Student: The target is a bacterial YjbQ family protein, with this sequence: MHEHVMTVKTKQRVEFCDITAQVNEFLQQERAGDGCLLLFVPHTTAAVTVNEGADPSVRSDLAAFLEKLVPRTGDYMHAEGNSDAHIKASLLGSSLYLPVKNGKLALGFWQAVFFVEFDGPRMRRLHLQFLS

The starting minibinder is: SSEAEQRRRRMFVLRKLFNVLKRRLEKALGSPLSDKEEEDIEAALRNLGVKLKYGQVSLAEMEKGVGGGAFQKIARMMVAKLLRKFRRLRAQ

All structures and binding effects here are computed predictions, not measurements.

What does the binder edit K81V do?

Tutor: Predicted affinity is much lower. Lys81, in the binder's fourth helix, forms a salt bridge with the target's Glu52 and rests against its Trp110. With valine, no reliable binding arrangement emerges. A short, uncharged side chain probably cannot replace either interaction.

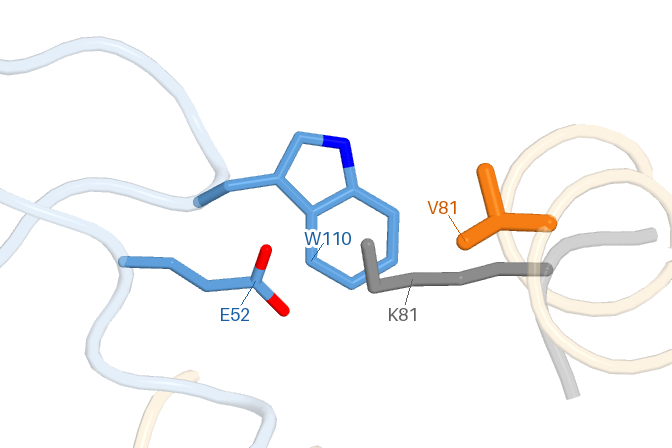
K81V beside target Glu52 and Trp110, with the old side chain gray, the new one orange and target residues blue. The close-ups each come from a single predicted structure, whose polar contacts are dashed; only those that persist from model to model count as bonds in the text.

Student: What about N47H, in the second helix?

Tutor: Predicted affinity increases. Like asparagine, histidine touches target Gly53 and Ala54 and hydrogen-bonds to the backbone of target Phe109, but its ring also reaches target Trp110. Binder Val57 gains contact with Phe109 too. The benefit plausibly comes from this extra packing, and N47H joins the parent sequence.

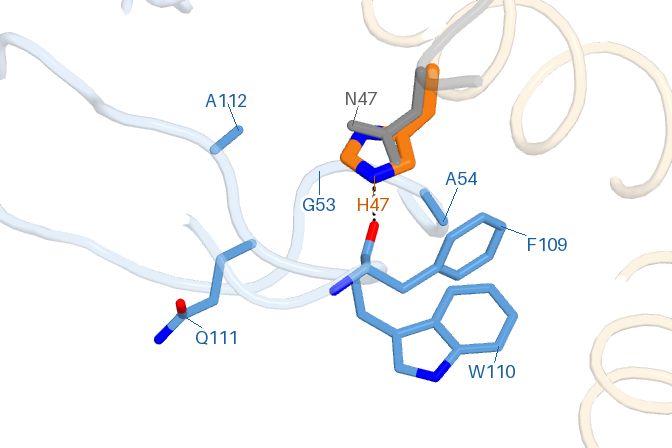
N47H with target Gly53, Ala54, Phe109 and Trp110.

Student: And K81R, which keeps the positive charge?

Tutor: It is computed to be strongly unfavorable. The binder sits differently, and arginine makes no lasting target contact, losing both Glu52 and Trp110. Taken with valine, this suggests that the site needs lysine's shape as well as its charge. Lys81 stays.

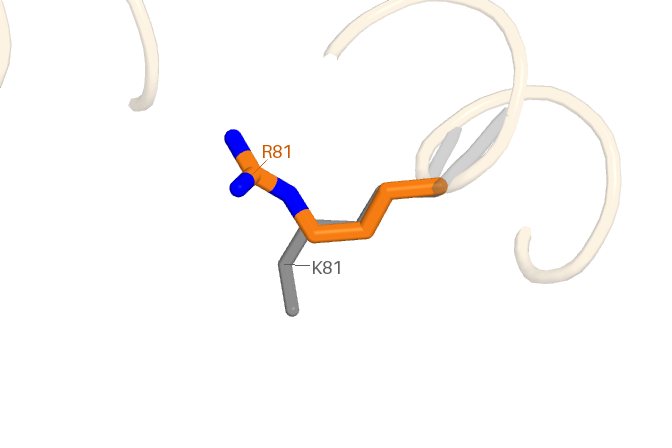
K81R, with the old binder laid onto the new pose and no target residue near enough to draw.

Student: How does D40Y fare?

Tutor: The predicted effect is positive. Asp40, in the binder's second helix, has no persistent contact with the target, whereas tyrosine lies against target Pro56. Aromatic rings often pair well with proline, which may explain the gain. Binder Lys85 also picks up a hydrogen bond to target Ser57. D40Y is carried forward.

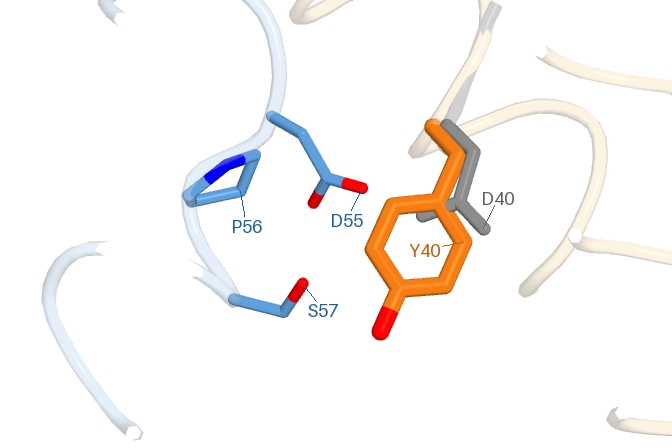
D40Y near target Asp55, Pro56 and Ser57.

Student: What happens with V57M, in the binder's loop?

Tutor: Predicted affinity decreases. Valine sits against target Phe109, but methionine only grazes it, and binder Met78 loses its contact with that ring. The compact, branched side chain seems to fit here better than a long, flexible one, so Val57 remains.

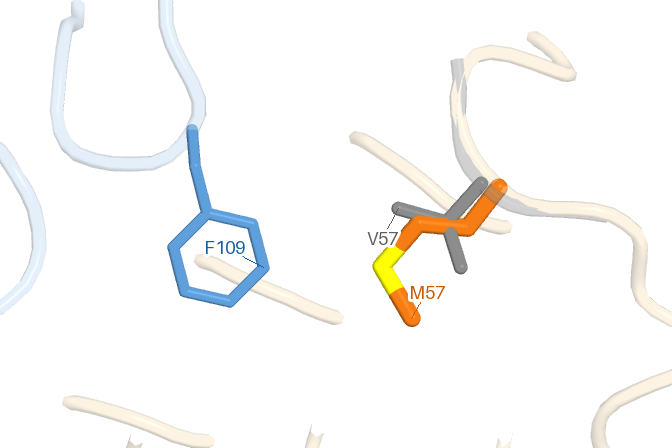
V57M beside target Phe109.

Student: What does K85F do in the fourth helix?

Tutor: The predicted effect is strongly negative. Lysine lies along target Asp55, forms a salt bridge with it and hydrogen-bonds to target Ser57. Phenylalanine can make neither bond and hardly meets Asp55. Elsewhere, binder Gly55 gains a backbone hydrogen bond to target Lys104, while binder Tyr54 loses one to the backbone of target Ala21. A nonpolar ring appears ill suited to this polar spot.

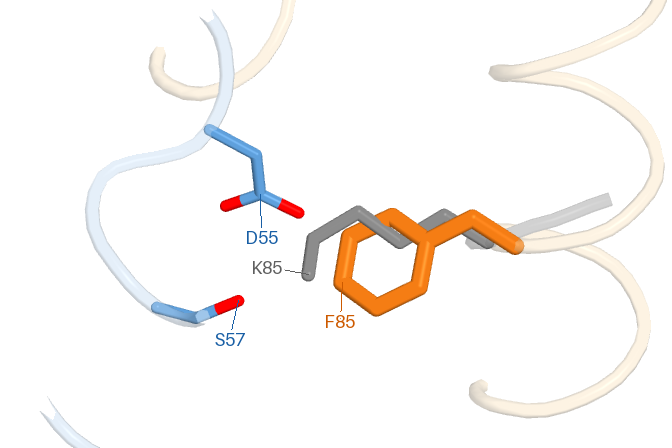
K85F with target Asp55 and Ser57.

Student: And K85M at the same position?

Tutor: Predicted affinity is lower, though the drop is smaller than with phenylalanine. Methionine resembles lysine in shape and still packs against target Asp55, but the salt bridge and the hydrogen bond to target Ser57 are gone. The two variants suggest that both the slender chain and its charged tip matter. The parent sequence keeps Lys85.

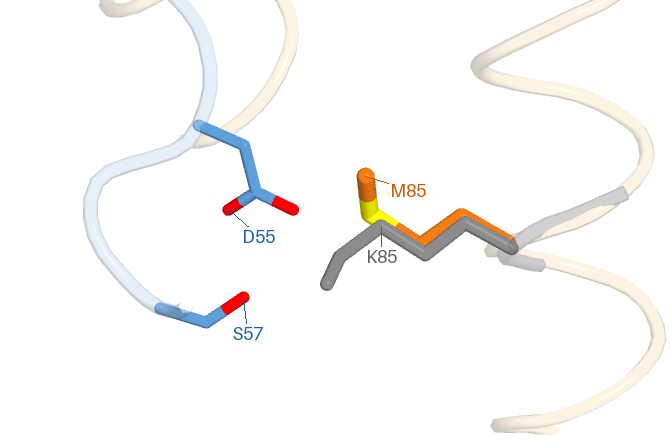
K85M with target Asp55 and Ser57.

Student: How about A44F, in the second helix?

Tutor: This edit is computed to be favorable. Alanine's contact is a hydrogen bond between its backbone and that of target Ala54. Phenylalanine trades this for packing against target Ala54, Asp55 and Trp110, probably covering surface that a methyl group cannot reach. A44F enters the parent sequence.

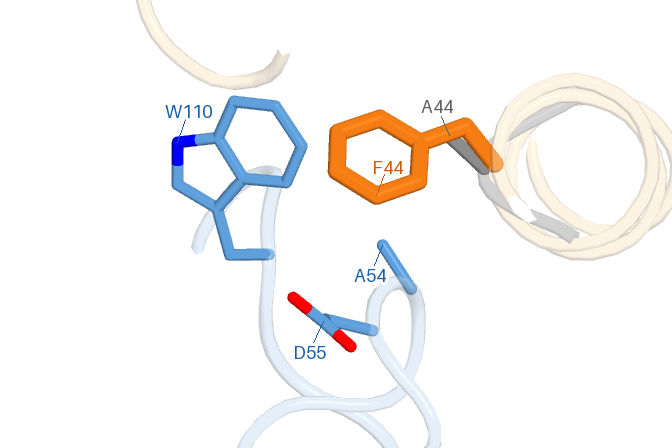
A44F with target Ala54, Asp55 and Trp110.

Student: What does L48W do, farther along that helix?

Tutor: Predicted affinity decreases sharply. Tryptophan touches target Phe109 just as leucine does, but binder Val57 and Met78 both lose their contacts with it. The bulky double ring may crowd out its neighbors, so Leu48 stays.

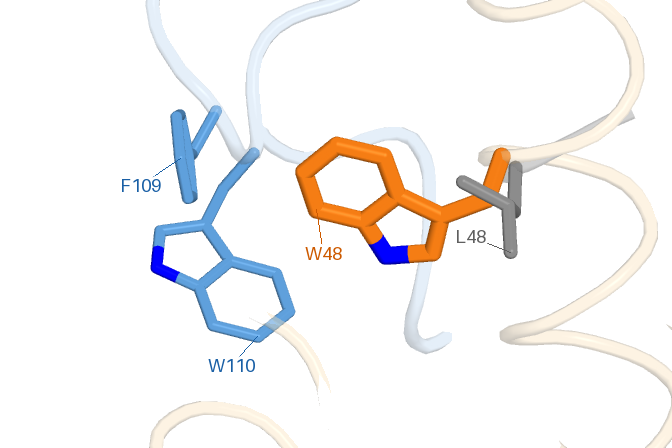
L48W near target Phe109 and Trp110.

Student: What about F44D?

Tutor: The predicted effect is large and negative. Aspartate still touches target Trp110, but gives up Ala54 and Asp55 and brings a negative charge near target Glu52, where repulsion is likely. Binder Tyr40 and Ala43 also lose target Pro56, and binder Val50 loses target Ala21. New packing between binder Tyr54 and target Glu25 apparently cannot compensate. Phe44 is retained.

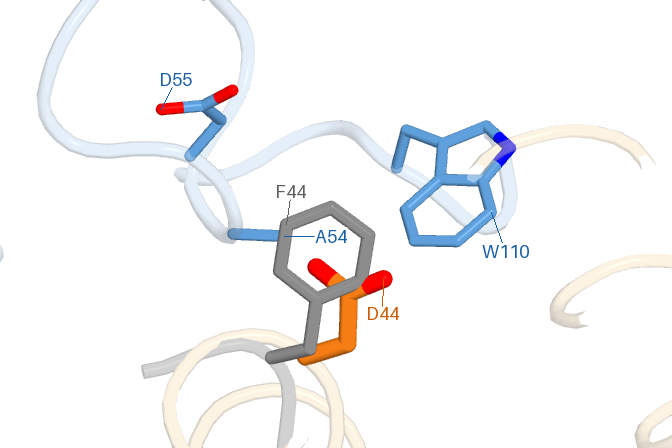
F44D with target Ala54, Asp55 and Trp110.

Student: How does the loop edit Q56Y turn out?

Tutor: Predicted affinity is higher. Glutamine hydrogen-bonds to the backbone of target Leu105. Tyrosine preserves that bond, adds one to target Asn24, and packs against target Asn24, Lys104, Leu105 and Leu107. A ring bearing a hydroxyl seems well matched to this mixed polar and nonpolar surface. Although binder Lys51 stops touching target Phe109, Q56Y is carried forward.

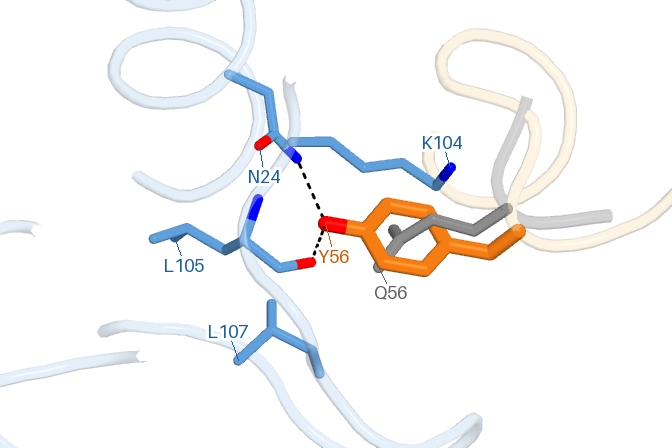
Q56Y among target Asn24, Lys104, Leu105 and Leu107.

Student: What does H47F do?

Tutor: Predicted affinity is about the same. Phenylalanine keeps histidine's contacts with target Gly53, Ala54 and Trp110, and packs against target Phe109 instead of hydrogen-bonding to its backbone. Binder Met78 loses contact with Phe109. Gains and losses may cancel, suggesting that either ring serves here. The parent sequence keeps His47.

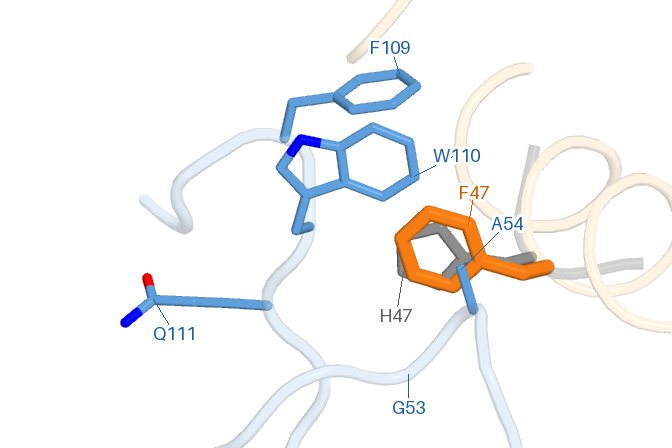
H47F with target Gly53, Ala54, Phe109 and Trp110.

Student: And L48F?

Tutor: The predicted effect is roughly neutral, so Leu48 remains. Phenylalanine takes over leucine's contact with target Phe109, while binder Val57 loses that residue and binder Tyr56 loses target Leu107. The contacts alone do not explain why these losses cost so little. Perhaps a single ring fits where tryptophan is too large.

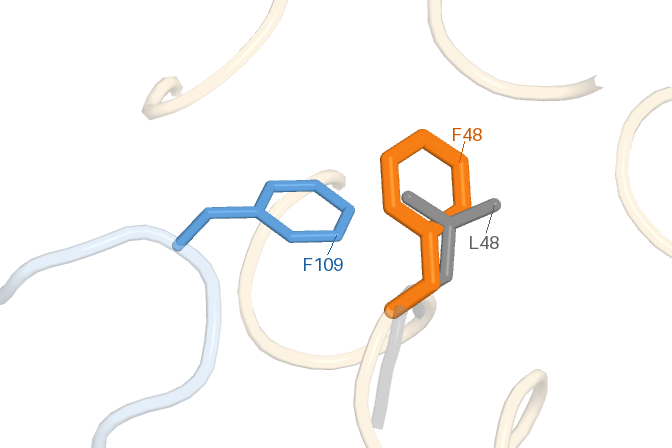
L48F beside target Phe109.

Student: What happens with F44R?

Tutor: It is computed to be highly unfavorable. Arginine keeps contact with target Ala54 and Asp55, even forming a salt bridge with the latter, but misses Trp110. Meanwhile, binder Lys81 loses its salt bridge to target Glu52, and binder Lys85 no longer packs against Asp55. The added positive charge may disturb both lysines, costing more than the new bridge provides.

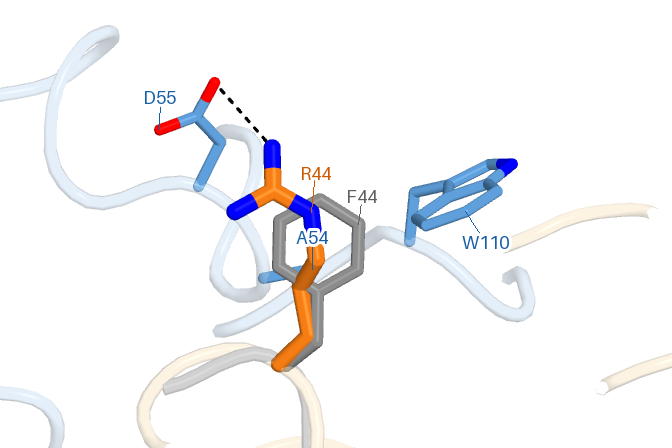
F44R with target Ala54, Asp55 and Trp110.

Student: How about F44I, which keeps the position hydrophobic?

Tutor: Predicted affinity decreases. Of phenylalanine's three target partners, isoleucine retains only Ala54, losing Asp55 and Trp110. Being nonpolar is apparently not enough without the ring's reach, and Phe44 stays.

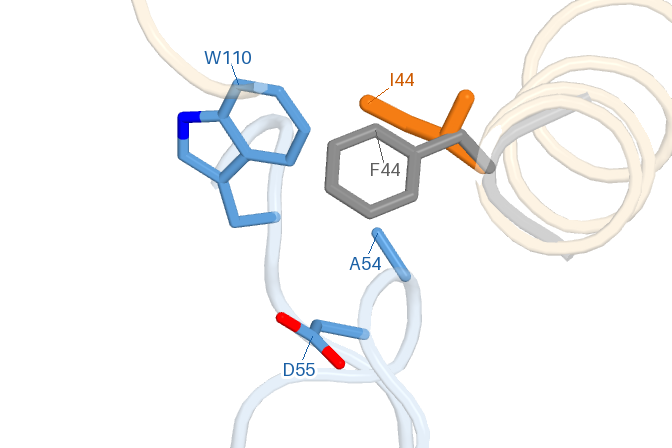
F44I with target Ala54, Asp55 and Trp110.

Student: And F44V?

Tutor: This variant's predicted affinity is also lower than the parent sequence's. Valine likewise touches only target Ala54, and binder Val50 loses contact with target Ala21. Again, the side chain seems too short to span the site, so the edit is dropped.

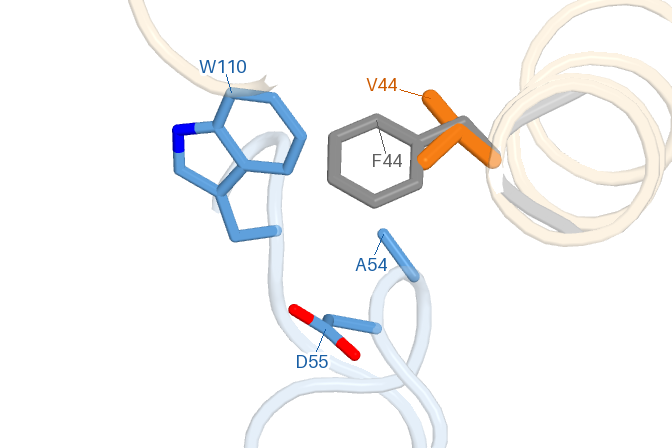
F44V with target Ala54, Asp55 and Trp110.

Student: Which design is best overall?

Tutor: The one combining D40Y, A44F, N47H and Q56Y. Its predicted affinity is much higher than the starting design's, and its interface is modelled with confidence. Its sequence is: SSEAEQRRRRMFVLRKLFNVLKRRLEKALGSPLSDKEEEYIEAFLRHLGVKLKYGYVSLAEMEKGVGGGAFQKIARMMVAKLLRKFRRLRAQ

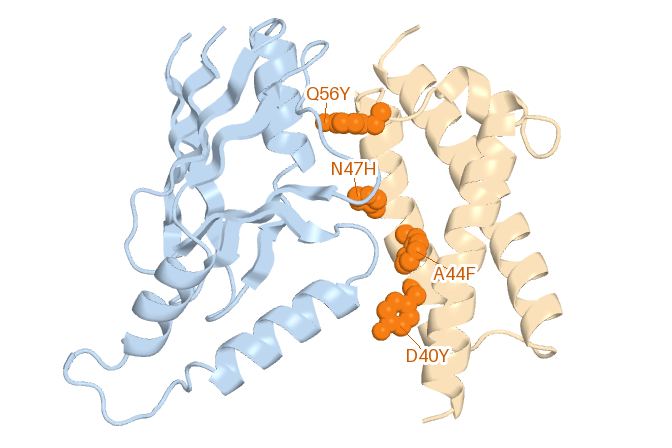
The final complex, with the target pale blue, the binder pale orange and side chains that differ from the start as orange spheres.

Student: So what does this target want from a binder?

Tutor: The predictions favor rings at four binder positions: tyrosine at 40 against target Pro56, phenylalanine at 44 spanning target Ala54, Asp55 and Trp110, histidine or phenylalanine at 47 also reaching Trp110, and tyrosine at 56 between target Asn24 and the Leu105 loop.

They also favor lysines at binder positions 81 and 85, paired with target Glu52 and Asp55. Around target Phe109, they prefer moderate hydrophobic bulk: leucine or phenylalanine at 48 and valine at 57, alongside binder Met77 and Met78. Those methionines are untested by edits, as are binder Val50 and Tyr54, which lie against the target helix bearing Ala21.

The predictions argue against replacing either lysine, even with arginine at 81, against charged or short branched side chains at 44, and against tryptophan at 48 or methionine at 57. Added bulk appears to help where it reaches new target surface while leaving the binder's neighboring contacts largely intact.